Editing a nanobody against a Methylotenera DUF2490 protein

The surface this nanobody covers is a stretch of strands and adjoining loops on a DUF2490 domain-containing protein from Methylotenera. It mixes nonpolar methionines and prolines with polar and charged side chains.

Target sequence: MIVWYVLKNTLLINAVLLSVITNAYAETIEDGRAWLNLTLTGALPAENWRWYAELQPRLREEGSHLDQVLLRPAIYYNLTKQSSVWAGYAHVITHPAGKSAFDEHRLWQQYLYQFSPVGDLAIQSRTRLEQRFIENSDDTGYKLRQMFRVMMPSGIDSRLSWVLYDEYFINLNQTDYGAQKGFDQNRAFVGANWTITPQAKFEFGYLNQHVKTKHADLVNHVLSSTFNFSF

Starting nanobody: QLQLVESGGGLVQPGGSLRLSCEASGFTISNFIMYWYRQAPGKQRELVAFITDGGEPTYADSVKGRFTISRDNAKNTVYLQMNSLRPEDTAIYYCAKDSDNGGNNFTYWGKGTPVTVSS

This is the structural model for those sequences.
């Protein structure tokens, strides 16, 4: 009953947020997408230092076309049992409809904070600053991302947890490739996390991505699948 | 405030036994996979055993047949019974609860309880 109540209200809240976001923006273009994500992390020889690697193909047009591929390596340092600081790089290849593919390179810094639990709820904050370098552009884009993530035990099986997160993206400057200072996008996720082994987890759910553009806003309905491996 | 407090470590001769306890507060263990890890000097922390909410245990190969993990949800406590101890079992033993973040491995750890196996 509580799980159904939480899931029902989470879905209703997301529906209300979609309605409000859509009404606040100009005309929208909608698409169905699939995001597959593989993350790996492990220890480095030095105490509290760890490495991270991420590979993420993304499909557009109901999964019929490749939209993007992201490769995102990083190192991070555990400052405390609840916090870490990160430095990383990303190579992003984008395949826009009806246009040539282009490359993007990113440098990024991140602060990750795990709150002390509220009851059985686990709450995390991720703050990321990115410097984005796009093919055939002279301007560096500066982007701030803030995510809050909640994870709760399902009460059905200890391997199964429910996940909700929301992430905002803000452009800190204007660029020659079309970034506008201010709000860039929002992502809202609802789904489940399954523990396969202590080192392997699978997360699956629905992600709503709302992207502001100069023209029509984009609303992407994403089926998101993530495999996490920790060594 | 979430806490995991390990106890029951100490000095023991090879072939001896110890029972470790991990008392949890600030959350209810009944909904979580609970873990025992250990870290020997100069080595990485390694998984020893874990136990599901239904009581199904899993063990590292190095401890199978010698160690038994159990839980008492009414006492909010996890146990590790260690028999036939060997010098290579010398380590600090840590209790942990299931990971709370999709792949970013913030695990809640206790301070650990030291176990020394020597003659």

All structures and binding effects here are computed rather than measured. Numbering is sequential along each chain, with no antibody scheme. Each round edits the best design so far, called the baseline.

Round 1. How do I to Q at position 33 in CDR1 and D to W at position 98 in CDR3 change binding? Result: They sharply erode predicted binding. In the baseline, I33 rests against target S158, R159 and T195, and D98 forms a salt bridge with target K201. The edits remove nonpolar surface and the pairing charge, a plausible cost, but the variant has no reliable pose to confirm it.

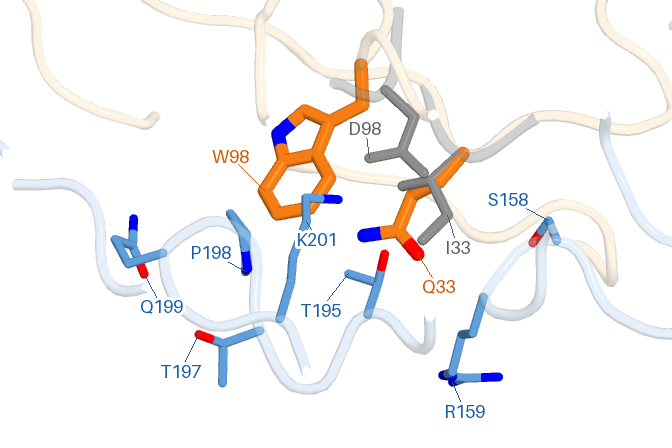
I to Q at position 33 and D to W at position 98 are overlaid on the earlier pose near target R159 and K201, with old side chains gray, new ones orange and target residues blue. Throughout, dashed lines are the polar contacts of just the one model drawn; only those that persist from model to model count as bonds in the text.

Round 2. Is a variant with N to V at position 31, F to Y at 32, D to Q at 98 and G to N at 102 better, worse or the same? Result: Worse, by prediction. Baseline N31 and F32 in CDR1 meet target D120 and P153, and the binder's G102 backbone hydrogen-bonds to target N228. The new contacts are uncertain, though neutral glutamine cannot replace the D98 salt bridge.

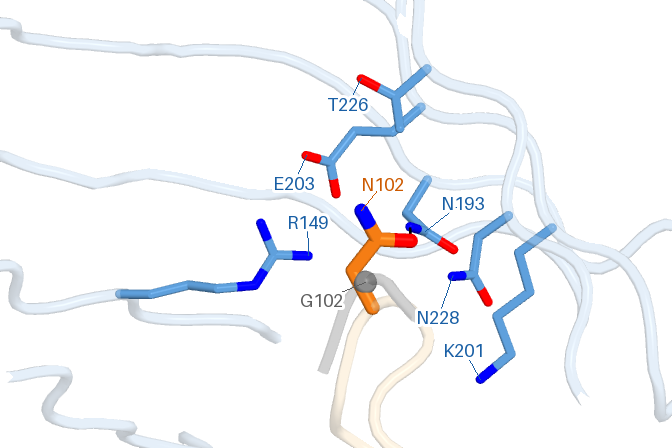
G to N at position 102 appears with target R149, K201 and N228.

Round 3. Does the binder gain or lose affinity with N to S at position 31, D to R at 100, N to H at 105 and F to R at 106? Result: It loses much predicted affinity. Baseline D100 touches target A122, and F106 lies across a patch including target L112 and Q114. Two arginines may suit this partly nonpolar surface poorly, but the variant cannot be placed reliably.

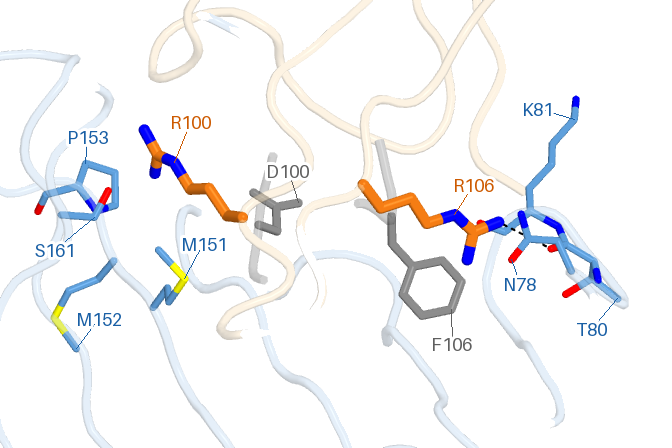
D to R at position 100 and F to R at position 106 appear with target K81, M151 and P153.

Round 4. What do I to D at position 33 and F to E at position 106 do to binding? Result: They greatly weaken modelled binding. Two hydrophobic contact residues become acids, which are costly to bury. Without a dependable pose, that explanation remains an inference.

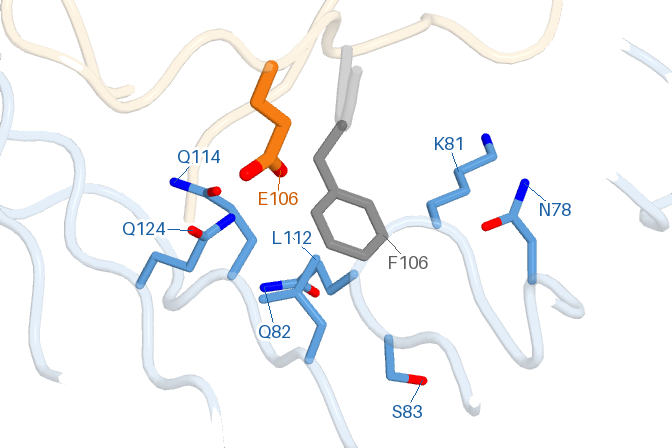
F to E at position 106 is overlaid on the earlier pose near target Q82, L112 and Q114.

Round 5. How does N to T at position 101 with F to E at position 106 compare with the baseline? Result: It is predicted to be far worse. Binder N101 only grazes the target, so the lost aromatic ring at 106 seems the likelier cause, though no clear pose emerges.

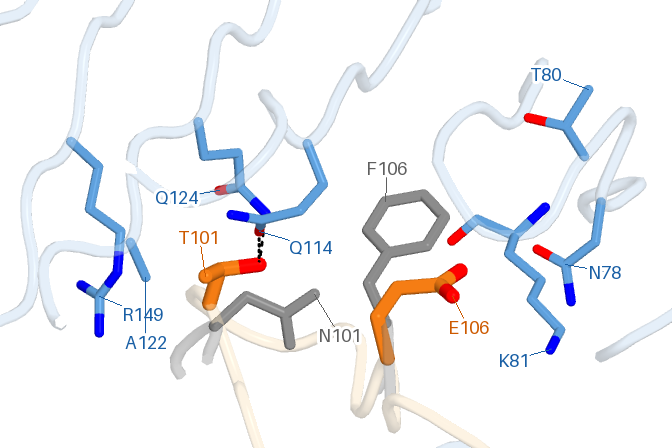
N to T at position 101 and F to E at position 106 appear with target K81, Q114 and R149.

Round 6. Is affinity gained or lost with D to E at position 98, G to S at 103, N to S at 104 and Y to A at 108? Result: A large loss is predicted. Baseline N104 touches target W86, while Y108 meets target P117 and hydrogen-bonds to the target's F115 backbone. Alanine lacks that reach, but the variant's placement is uncertain and no edit can be singled out.

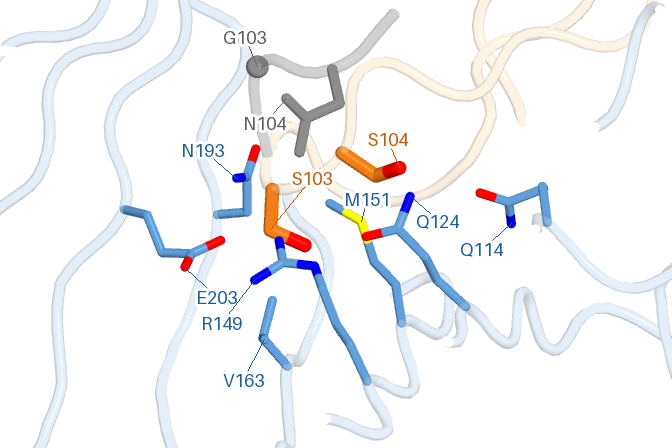
G to S at position 103 and N to S at position 104 are overlaid on the earlier pose near target Q124, R149 and E203.

Round 7. How do D to L at position 100 and G to A at position 102 affect binding? Result: They strongly boost predicted binding. Where D100 met only target A122, L100 also reaches target M151, M152 and P153, a nonpolar patch that probably prefers leucine to an acid. Binder A102 trades a backbone hydrogen bond to target N228 for packing, and binder E56 gains a salt bridge with target R159. Both edits enter the baseline.

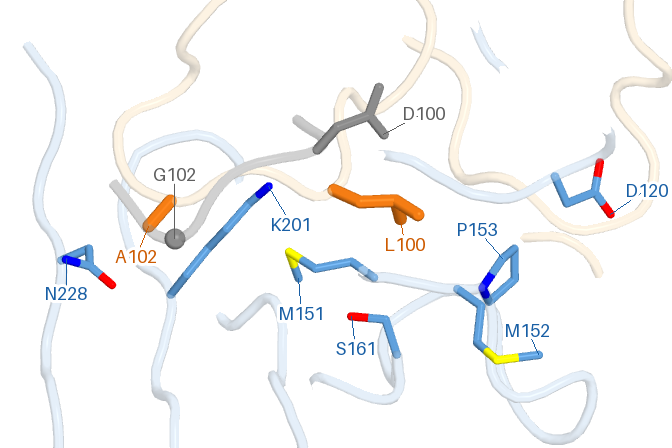
D to L at position 100 and G to A at position 102 appear with target M151, M152, P153 and N228.

Round 8. Is the binder better, worse or the same with T to L at position 52, D to G at 53, N to T at 101 and F to E at 106? Result: About the same, by prediction. In CDR2, L52 still meets target R159, and G53 keeps only a backbone hydrogen bond to target S158. The pose shifts, leaving binder E106 without a steady partner. The contacts do not explain why these losses are tolerated. The baseline stays.

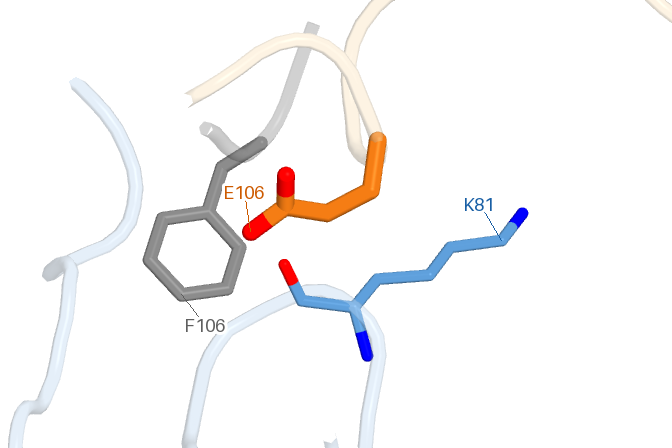
F to E at position 106 appears near target K81, with the old binder overlaid on the new pose.

Round 9. Does affinity rise or fall with T to L at position 52, N to T at 101, G to R at 103 and N to P at 104? Result: Predicted affinity rises greatly. L52 stays against target R159, and T101 exchanges hydrogen bonds for packing against target M151. Position 103 gives up a backbone bond to target S230, but arginine pairs with target E203 and hydrogen-bonds to target T226, perhaps outweighing repulsion from target R149. P104 trades a bond to target P198 for contact with the target's aromatic Y52 and W86, plausible partners for its ring. All four edits carry forward.

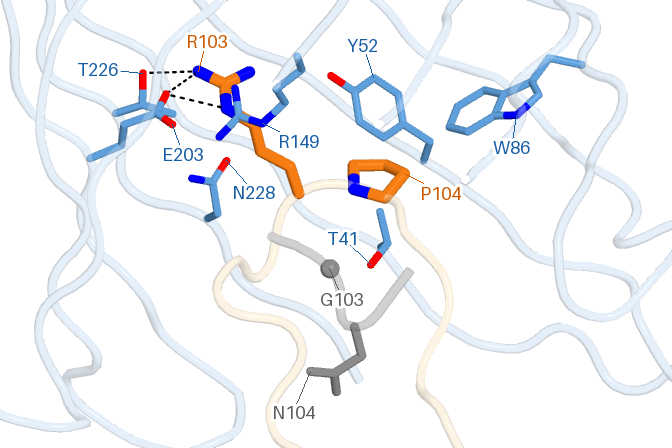
G to R at position 103 and N to P at position 104 appear with target Y52, W86 and E203, with the old binder overlaid on the new pose.

Round 10. What happens to binding with D to Y at position 53 and R to T at position 103? Result: Computed binding erodes sharply. D53 makes several hydrogen bonds with target S158, whereas Y53 keeps only the one from its backbone. T103 still touches target N228 but loses target E203 and T226. Either loss could matter, and the baseline stays.

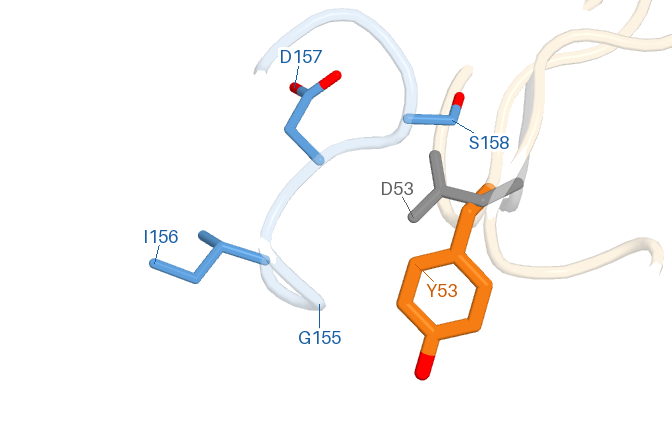
D to Y at position 53 appears beside target D157 and S158.

Round 11. Is N to G at position 105 with T to Y at position 107 better, worse or the same? Result: Better, by prediction. N105 only brushed target Q114 and Q124, whereas G105 bonds backbone to backbone with target P198, perhaps helped by glycine's flexibility. Position 107 goes from no steady contact to grazing that proline. The pose shifts, bringing the backbones of binder S99 and T101 into hydrogen bonds with target Q114 and K201. Both edits are kept.

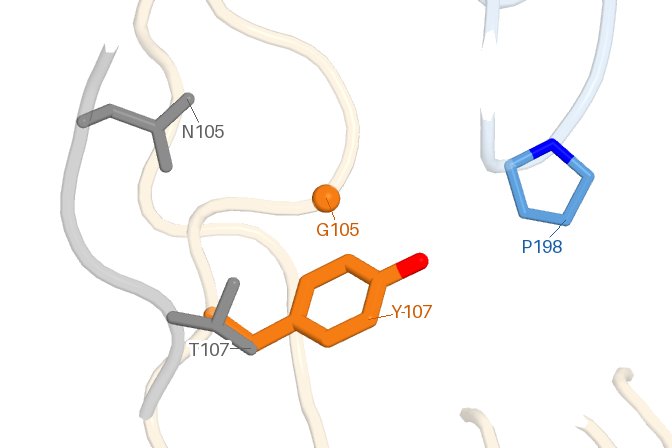
N to G at position 105 and T to Y at position 107 appear near target P198, with the old binder overlaid on the new pose.

Round 12. Does the binder gain or lose affinity with D to S at position 53, D to E at 98, L to Y at 100 and A to Y at 102? Result: It is expected to lose a great deal. E98 keeps the salt bridge to target K201, Y100 still meets target M151, and Y102 reaches target L112 and R149. S53 holds target S158 through fewer bonds, and binder S99 loses target Q114. The bulky tyrosines may strain CDR3, but the contacts explain the drop only partly.

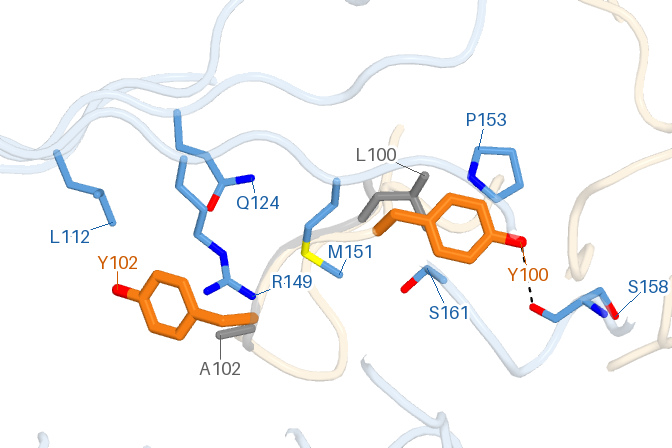
L to Y at position 100 and A to Y at position 102 appear with target L112, R149 and M151.

Round 13. How do D to G at position 53, S to R at 99, L to G at 100 and A to F at 102 change binding? Result: They leave predicted binding about as it is. The glycines give up side-chain contacts with target S158, M151 and M152. New hydrogen bonds may compensate, linking R99 to the target's K81 backbone, the F102 backbone to target N228, and CDR1 to target D120. The edits are not kept.

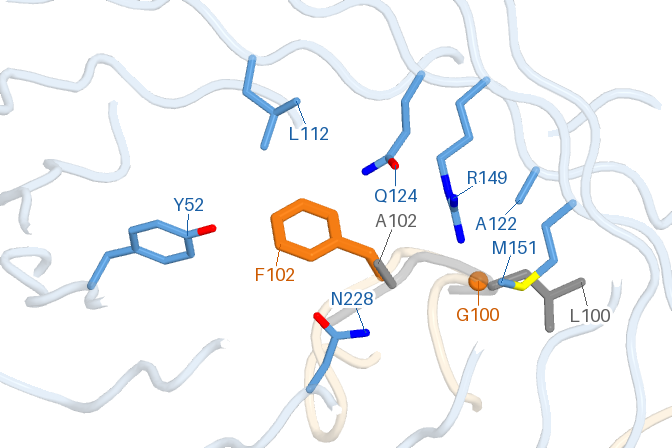
L to G at position 100 and A to F at position 102 appear with target A122, M151 and N228.

Round 14. How does the binder fare with L to Q at position 52, D to I at 53, S to I at 99 and A to T at 102? Result: Far worse, by prediction. Q52 still meets target R159, and T102 gains a hydrogen bond to target R149. However, I53 loses the side-chain bonds to target S158, and I99 touches target Q114 without the earlier backbone bond. Branched side chains may fit poorly here, though none is tested alone.

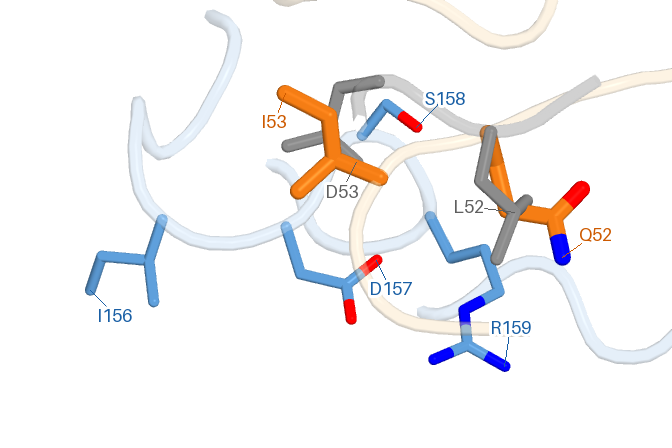
L to Q at position 52 and D to I at position 53 appear with target D157, S158 and R159.

The best design is the one from round 11, which also carries the edits of rounds 7 and 9 and is predicted to bind far better than the start.

Final sequence: QLQLVESGGGLVQPGGSLRLSCEASGFTISNFIMYWYRQAPGKQRELVAFILDGGEPTYADSVKGRFTISRDNAKNTVYLQMNSLRPEDTAIYYCAKDSLTARPGFYYWGKGTPVTVSS

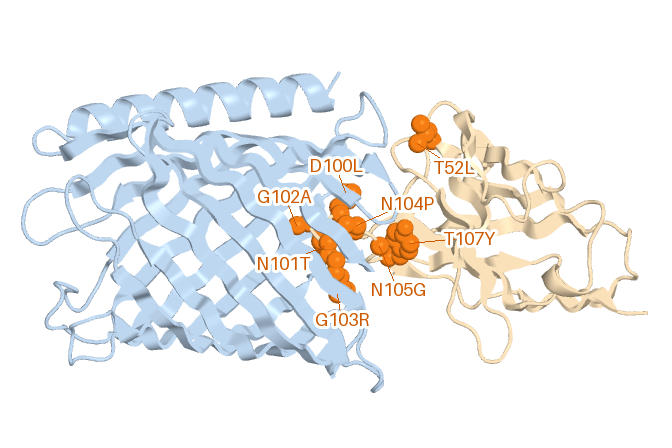
The final complex shows the target in pale blue and the binder in pale orange, with side chains that differ from the start as orange spheres.

What does this target want from a binder? The predictions favor a CDR3 with nonpolar L100 against target M151 and M152, acidic D98 beside target K201, and compact T101 and A102. They also favor P104, which ends up against target Q199 to K201 and N228 to S230, and flexible G105 beside target P198. R103 belongs to this combination, although its partners change with the pose, finally including target T41 and Y76. Elsewhere, hydrophobic I33 and L52 cover target R159, and D53 hydrogen-bonds to target S158. Aromatic side chains complete the interface, with F32 on target P153, Y35 and F50 on target P198, F106 on target Q114 and Y108 on target P117.

The predictions disfavor variants with a polar residue at binder position 33, a neutral one at 98, or tyrosine, serine or isoleucine at 53. Glycine at 53 is tolerated, while glutamate at 106 accompanies two large losses and one unchanged outcome. Because every round combines edits, these preferences are firmest for the combinations tried.